Target, the bacterial alkylated DNA repair dioxygenase AlkB: MTVPGLRYIPDWLPAAETARLLAAVDTAEWDDTLRRRVQHYGHRYDYGSRRVTTTRPAPPMPEWVTGVLDRLVSEGHMARPDQLIVNEYAPGQGISAHVDHVSGFGPVVASISTGSRCDMDFTHPGTGAKQTVTLDPGGLCLMTGEARYTWRHGIAARRTDPSRHGRIPRGRRVSLTFRTVAAG

Starting minibinder, 65 residues: MELRIPKFIFDELNVEKLRRDGVIIKDHGDGTFTLYQRADSQNAKTILSYIYFDGLKIVSLKIHN

Modelled complex:
């Protein structure tokens, strides 16, 4: 892997644990206002504006991620996350290339994959360099340094991914993304 | 509520659902879109939560109480 600050740890969670997380996610309420389904937990970014009093507070960090939070901290990957975003990606769905808000979130973004595998692309905005990481269920993707602040990451909106054996159909992927919200 | 957003936010929304739910959408032709809906609607609450939860930058927001 040649994206500075990007670390991918395969099989970080055993299959039984990823199945347990996915089951817990699927008993919770999904939000379908986006083109993909999402769930939000914990703290949100504070614009410092008082203008939006109609937003619902997100539910607290769920108990079913406590083991994951503890492990992220004890292995030294990041300060204890206070925000979780769950994203569902059905075949054909993606997310546009982006950098997570630079000042709004802490220096590490952690993402865990469950369900089906998919490719995530990292592109450097200055050089145009591109690196692709295959995200397998149970894998932990840590974005720090340049991976967190400079390279844009995204998932192409396609139904198959390339492989050495031809193209692999995508299945349903559910990601759990953990961040710390910066004090405003 | 009148929420004006850039294309990168607009492209993430379930526009068919929003239209079915009565959200009026204006395409300004300059890469920005305005959504008109009641501020107390579930869609408005969800869209604002998405924006604020991810710290996304919008063009403008006007809330009519």
């Amino acid at each position: 892997m040649t994206v500075p600050g990007l670390r991918y740890i395969p099989d970080w969670l055993p299959a039984a644990e990823t199945a347990r997380l996915l089951a817990a996610v699927d008993t919770a309420e999904w939000d379908d206002t986006l083109r993909r389904r999402v769930q939000h937990y914990g703290h949100r970014y504070d614009y410092g504006s008082r203008r939006v009093t109609t937003t619902r507070p997100a539910p607290p960090m769920p108990e079913w991620v406590t083991g994951v939070l503890d492990r992220l901290v004890s292995e030294g990957h990041m300060a204890r996350p206070d925000q979780l975003i769950v994203n569902e990606y059905a075949p054909g769905q993606g997310i546009s290339a982006h950098v997570d808000h630079v000042s709004g979130f802490g220096p590490v973004v952690a993402s865990i994959s469950t369900g089906s595998r998919c490719d995530m692309d990292f592109t450097h905005p200055g050089t145009g360099a591109k690196q692709t990481v295959t995200l397998d269920p149970g894998g932990l993707c840590l974005m720090t340094g340049e991976a967190r602040y400079t390279w844009r990451h995204g998932i192409a909106a396609r139904r198959t991914d390339p492989s050495r054996h031809g193209r692999i159909p995508r299945g349903r992927r559910v990601s759990l993304t953990f961040r710390t919200v910066a004090a405003g | 509520m009148e929420l004006r957003i850039p294309k990168f936010i607009f492209d993430e929304l379930n526009v068919e659902k929003l239209r079915r739910d009565g959200v009026i959408i204006k395409d300004h032709g300059d890469g920005t879109f305005t959504l008109y809906q009641r501020a107390d609607s579930q869609n408005a609450k969800t869209i604002l939560s998405y924006i604020y939860f991810d710290g996304l930058k919008i063009v403008s927001l006007k809330i009519h109480n």

The binder's first helix and the following loop lie along the target's D32 to R36, while its third helix rests against target H40, Y47, Q83 and R179. All structures and binding outcomes here are computed, not measured. Each mutant is made from the best design so far, called the template.

Does L13Y/L18E/F53K gain or lose affinity for the target?

Prediction: It loses a great deal, and cannot be placed reliably. Both leucines only graze the target, but F53, on the binder's third helix, packs against target H40 to R44, Q83 and I85. Lysine may fill that space poorly, though the other substitutions could also be responsible.

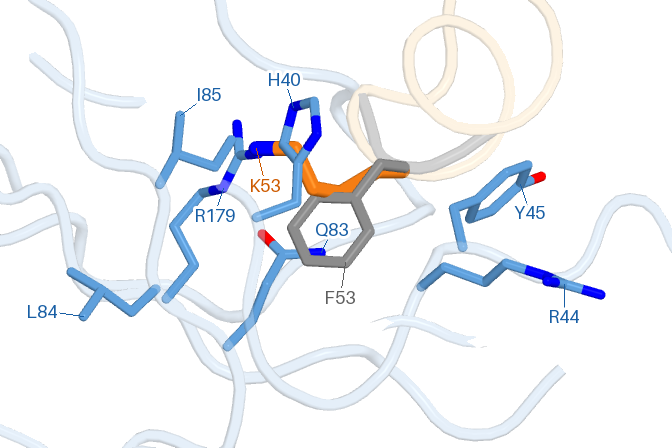
F53K laid onto the template's pose near target H40, Q83 and I85, with the old side chain gray, the new one orange and target residues blue. In every panel, a dashed line is a polar contact in that particular model; the text follows the consensus of the predictions, so the two can differ.

Where does S49D/Y52H stand relative to the template?

Prediction: Ahead, and it becomes the template. On the third helix, a serine that scarcely reaches the target gives way to an aspartate that forms salt bridges with target R44 and R56. Binder H52 keeps the tyrosine's backbone hydrogen bond to target Y45 and its packing on Y47. The new charge pairing is a plausible source of the gain.

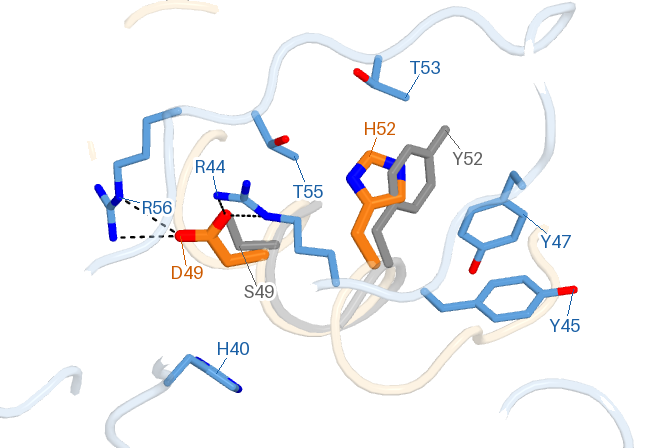
S49D/Y52H beside target R44, Y45, Y47 and R56.

Is Q42K/F53N/D54Y affinity-enhancing, affinity-reducing or neutral?

Prediction: Strongly enhancing, and all three substitutions join the template. The pose shifts, and binder K42 forms a salt bridge with target E29. N53 gives up the phenylalanine's broad packing, instead hydrogen bonding to target Q83, pairing backbones with H101 and touching F105. Binder Y54 trades a salt bridge with target R179 for a hydrogen bond to N87 and packing on I95 and H98, a mixed surface that seems suited to a ring with a polar tip.

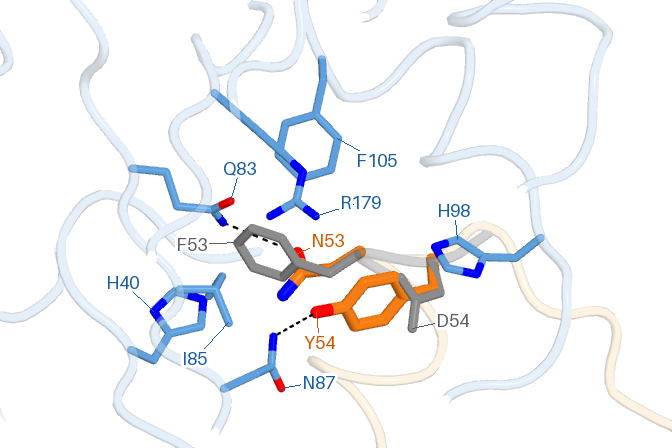
F53N/D54Y near target Q83, N87, H98 and F105, with the old binder laid onto the new pose.

Is affinity gained or lost with N14Y/D49S/Y50L?

Prediction: Lost, by a wide margin. In the binder's loop, Y14 keeps the backbone pairing with target T33 but lacks asparagine's hydrogen bond to D32 and packing on L34. Serine at binder position 49 forfeits the salt bridge to target R44, and leucine at 50 moves from target L34 to D31 and T33.

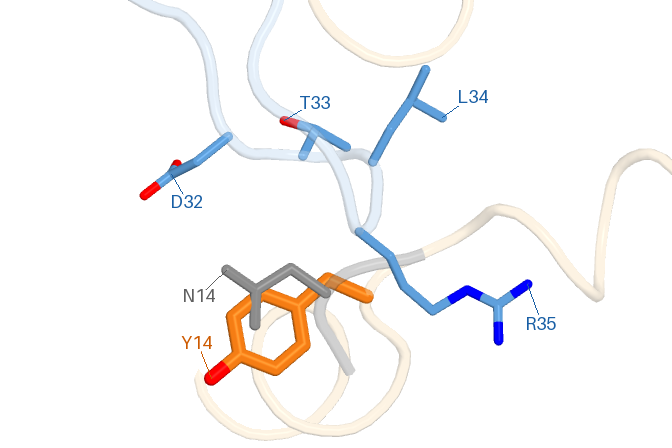
N14Y beside target D32, T33 and L34.

How does E12K/Y54L compare with the template?

Prediction: Far behind, in a shifted pose. Lysine in the first helix loses glutamate's salt bridge to target R36 and its hydrogen bonds to S96. Leucine, lacking tyrosine's reach and hydroxyl, finds no lasting contact.

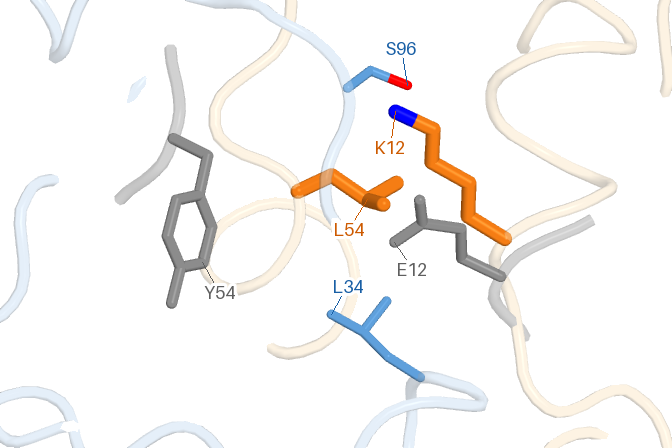
E12K/Y54L with target L34 and S96, the old binder laid onto the new pose.

How would you categorise F8N/L13K/L18M?

Prediction: Strongly affinity-reducing. The binder loses F8's packing on target S96 and L13's backbone bond to target R35. Its first helix slips, so that N8 and I9 bond to target R35 in place of D11 and E12, and the salt bridge to target R36 breaks. The original hydrophobic residues may help hold this segment in register.

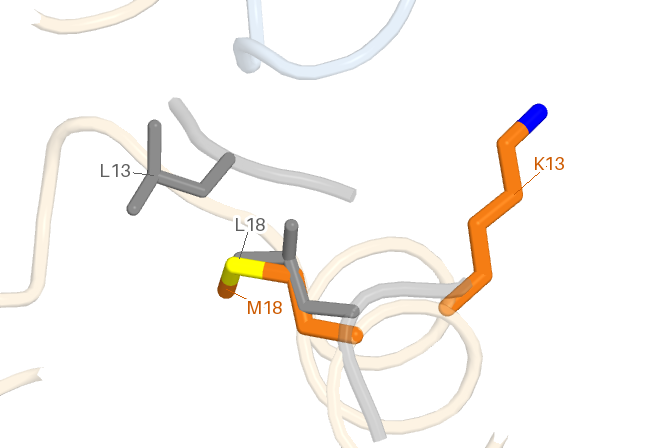
L13K/L18M, with the old binder laid onto the new pose.

Does E12D/L13T/H52R raise or lower affinity?

Prediction: It lowers it sharply, leaving no dependable pose. Aspartate keeps glutamate's charge but may be too short to reach both R36 and S96 on the target. Arginine may fit poorly where binder H52 nestles among target Y45, Y47 and H101.

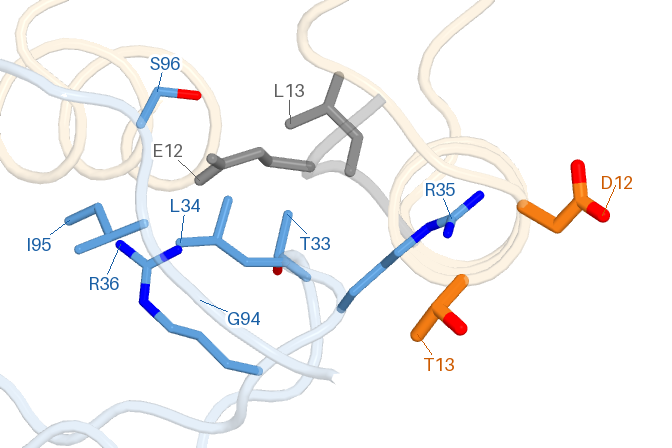
E12D/L13T laid onto the template's pose near target R35, R36 and S96.

Does K42F/Y54I/I63W land ahead of the template, behind it or level?

Prediction: Behind. Binder F42 packs on target D31 but cannot pair with E29, and isoleucine at 54 keeps target H98 while losing N87 and I95. The tryptophan adds packing on target S49 and V52, apparently too little to compensate.

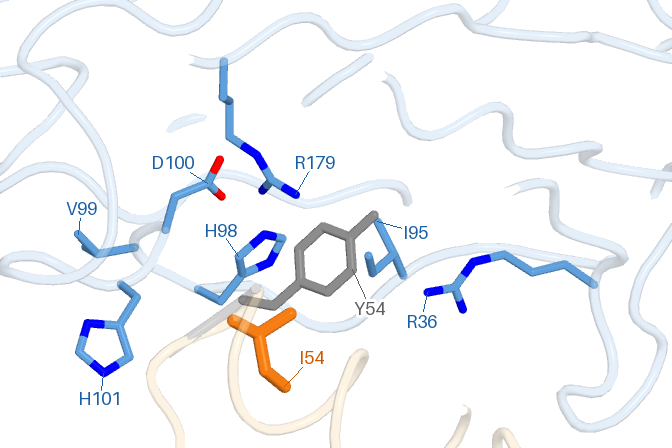
Y54I near target I95, H98 and R179.

Is N43L/Y50K enhancing, reducing or neutral for affinity?

Prediction: Reducing. Leucine on the third helix still packs on target T33 but cannot make asparagine's hydrogen bond. Lysine still touches target L34, but brings a positive charge close to R36. New hydrogen bonds to target H101 and R179 come alongside loss of the E29 salt bridge.

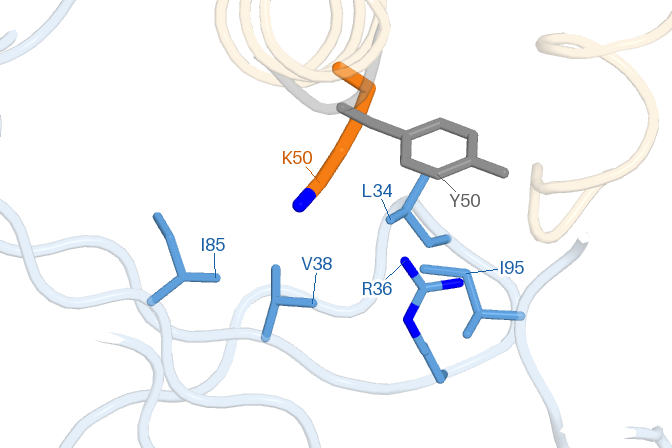
Y50K beside target L34 and R36.

Does E12K/L61K gain or lose affinity?

Prediction: It loses heavily. Binder K12 retains its backbone pairing with target R35, but the links to R36 and S96 vanish. Position 61, on a binder strand, hardly meets the target in either form, so the charge reversal is the likelier cause.

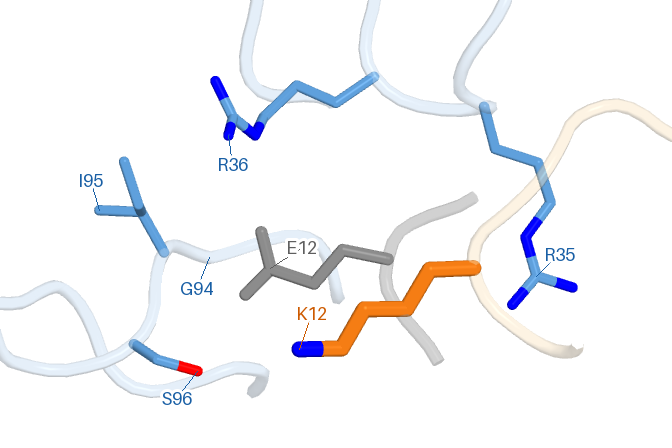
E12K beside target R35, R36 and S96.

Where does L13G/N43H/Y54M stand against the template?

Prediction: Far behind. Histidine and methionine preserve packing on target T33, I95 and H98, but not the hydrogen bonds to T33 and N87. The pose shifts and the binder's D11 and E12 lose their bonds to target R35 and R36, perhaps because glycine loosens the adjoining loop.

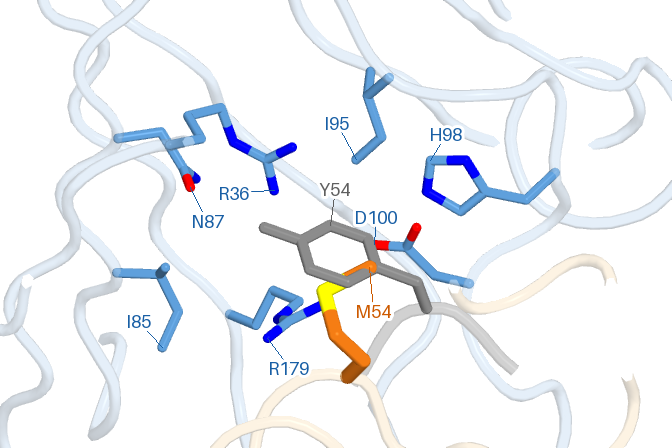
Y54M near target N87, I95 and H98.

Which category fits Y50L/H52Y/G55A?

Prediction: Strongly affinity-reducing, with a different pose. Leucine loses the packing on target L34, and tyrosine at 52 keeps target Y47 but not Y45 or H101. Alanine makes no stable contact, though it could restrict the binder's backbone just after the third helix.

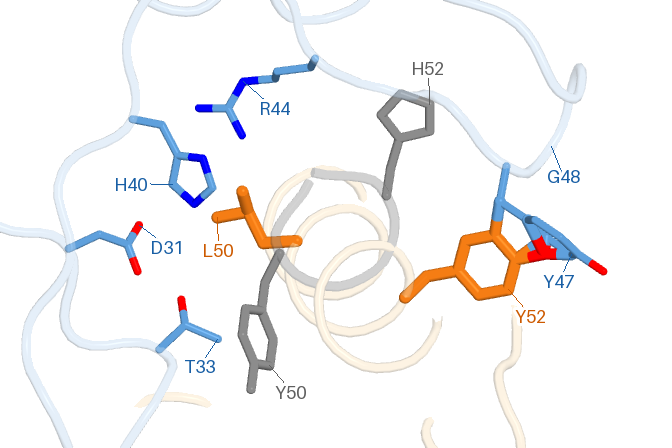
Y50L/H52Y near target T33, R44 and Y47, with the old binder laid onto the new pose.

Does affinity rise or fall with D11P/D49A?

Prediction: It falls steeply. With proline in the first helix, the backbone bond from position 11 to target R35 disappears. Alanine cannot form the salt bridge to target R44, echoing the serine mutant and suggesting that the binder's acid at 49 matters.

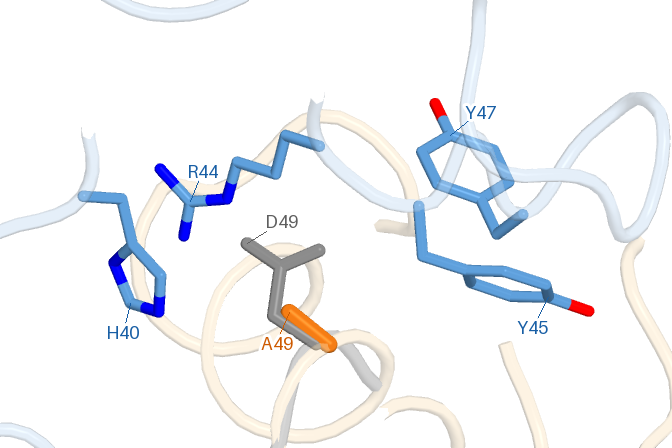
D49A near target H40, R44 and Y45.

Where would you place F8L/H52S/G55Y relative to the template?

Prediction: Far behind. Leucine only brushes target S96, where phenylalanine packs, and serine appears too small to reach target Y45, Y47 and H101. The tyrosine in the binder's loop supplies no lasting contact in return.

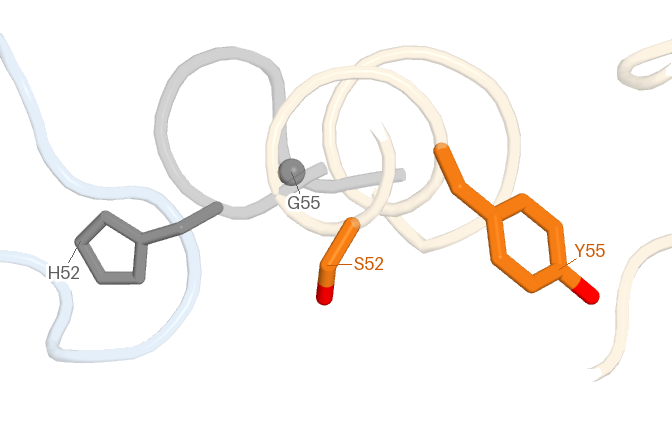
H52S/G55Y, with the old binder laid onto the new pose.

Does K17D/K42M count as enhancing, reducing or neutral?

Prediction: Strongly affinity-reducing, with no trustworthy pose. In the template, binder K17 on the second helix pairs with target D32, and binder K42 with target E29. This mutant removes both positive charges, and its aspartate would probably repel D32.

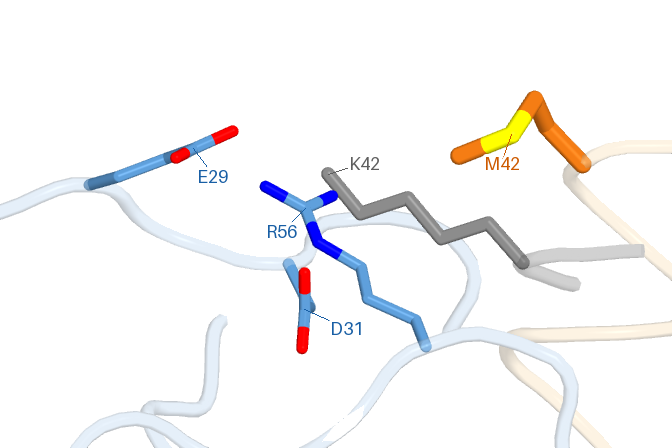
K42M near target E29, D31 and R56.

Is affinity gained or lost with L18D/K42Y?

Prediction: Much is lost, and the placement is uncertain. Tyrosine cannot form the salt bridge to target E29, but the mutant carrying K42F also lacks it and suffers less. Binder L18 hardly touches the target, so contacts leave the difference unexplained; a charge there may disturb the binder's fold.

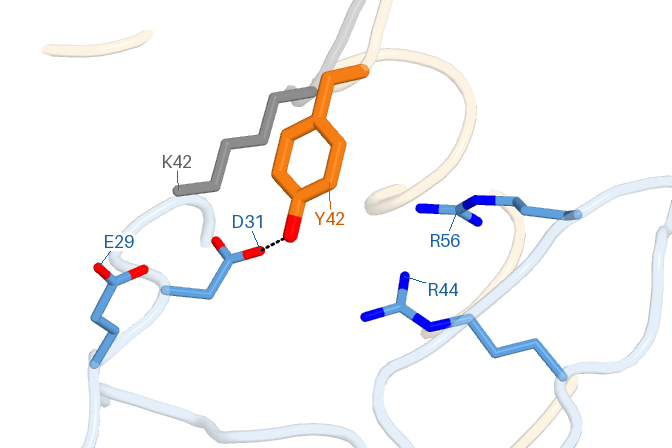
K42Y near target E29, D31 and R44.

How does E12K/T46K/L61E fare against the template?

Prediction: It falls far behind, with no reliable pose. Besides reversing the charge facing target R36, it replaces binder T46, which hydrogen bonds to target D31 and packs on T33. The share of each substitution cannot be separated.

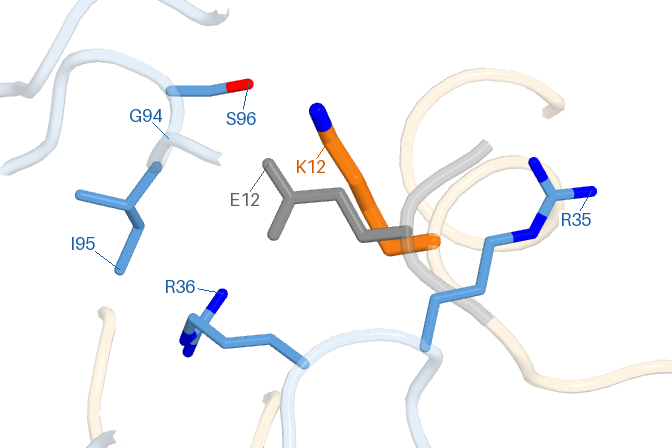
E12K near target R35, R36 and S96.

The best design overall carries Q42K/S49D/Y52H/F53N/D54Y and is predicted to bind far better than the start, with a confidently modelled interface: MELRIPKFIFDELNVEKLRRDGVIIKDHGDGTFTLYQRADSKNAKTILDYIHNYGLKIVSLKIHN

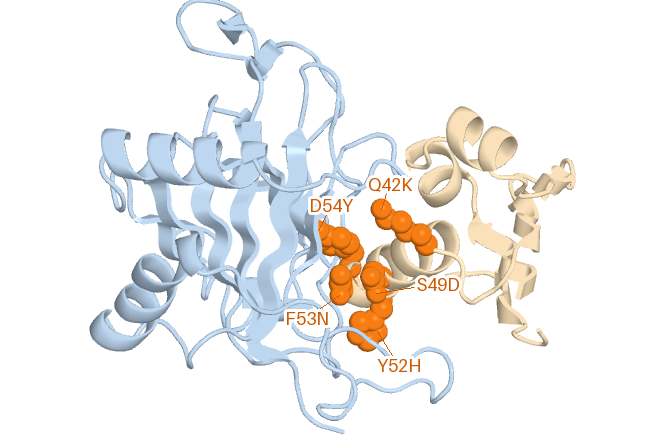
The final complex, target pale blue and binder pale orange, with side chains that differ from the start as orange spheres.

The predictions favor a binder that grips the target's D31 to R36 loop. Binder positions 11 to 14 supply backbone hydrogen bonds, supported by glutamate at 12 for target R36 and S96, asparagine at 14 and lysine at 17 for target D32, and small polar side chains at 43 and 46 for target T33 and D31.

Elsewhere on the third helix, they favor a positive charge at 42 for target E29, an acid at 49 for target R44, tyrosine at 50 against target L34, histidine at 52 among the target's rings, asparagine at 53 for target Q83, and tyrosine at 54 for target N87, I95 and H98. They disfavor positive charge near target R36, purely hydrophobic replacements for hydrogen-bonding side chains, and replacing the binder's leucines at 13 and 18. Since every mutant combines substitutions, each single-position preference remains an inference.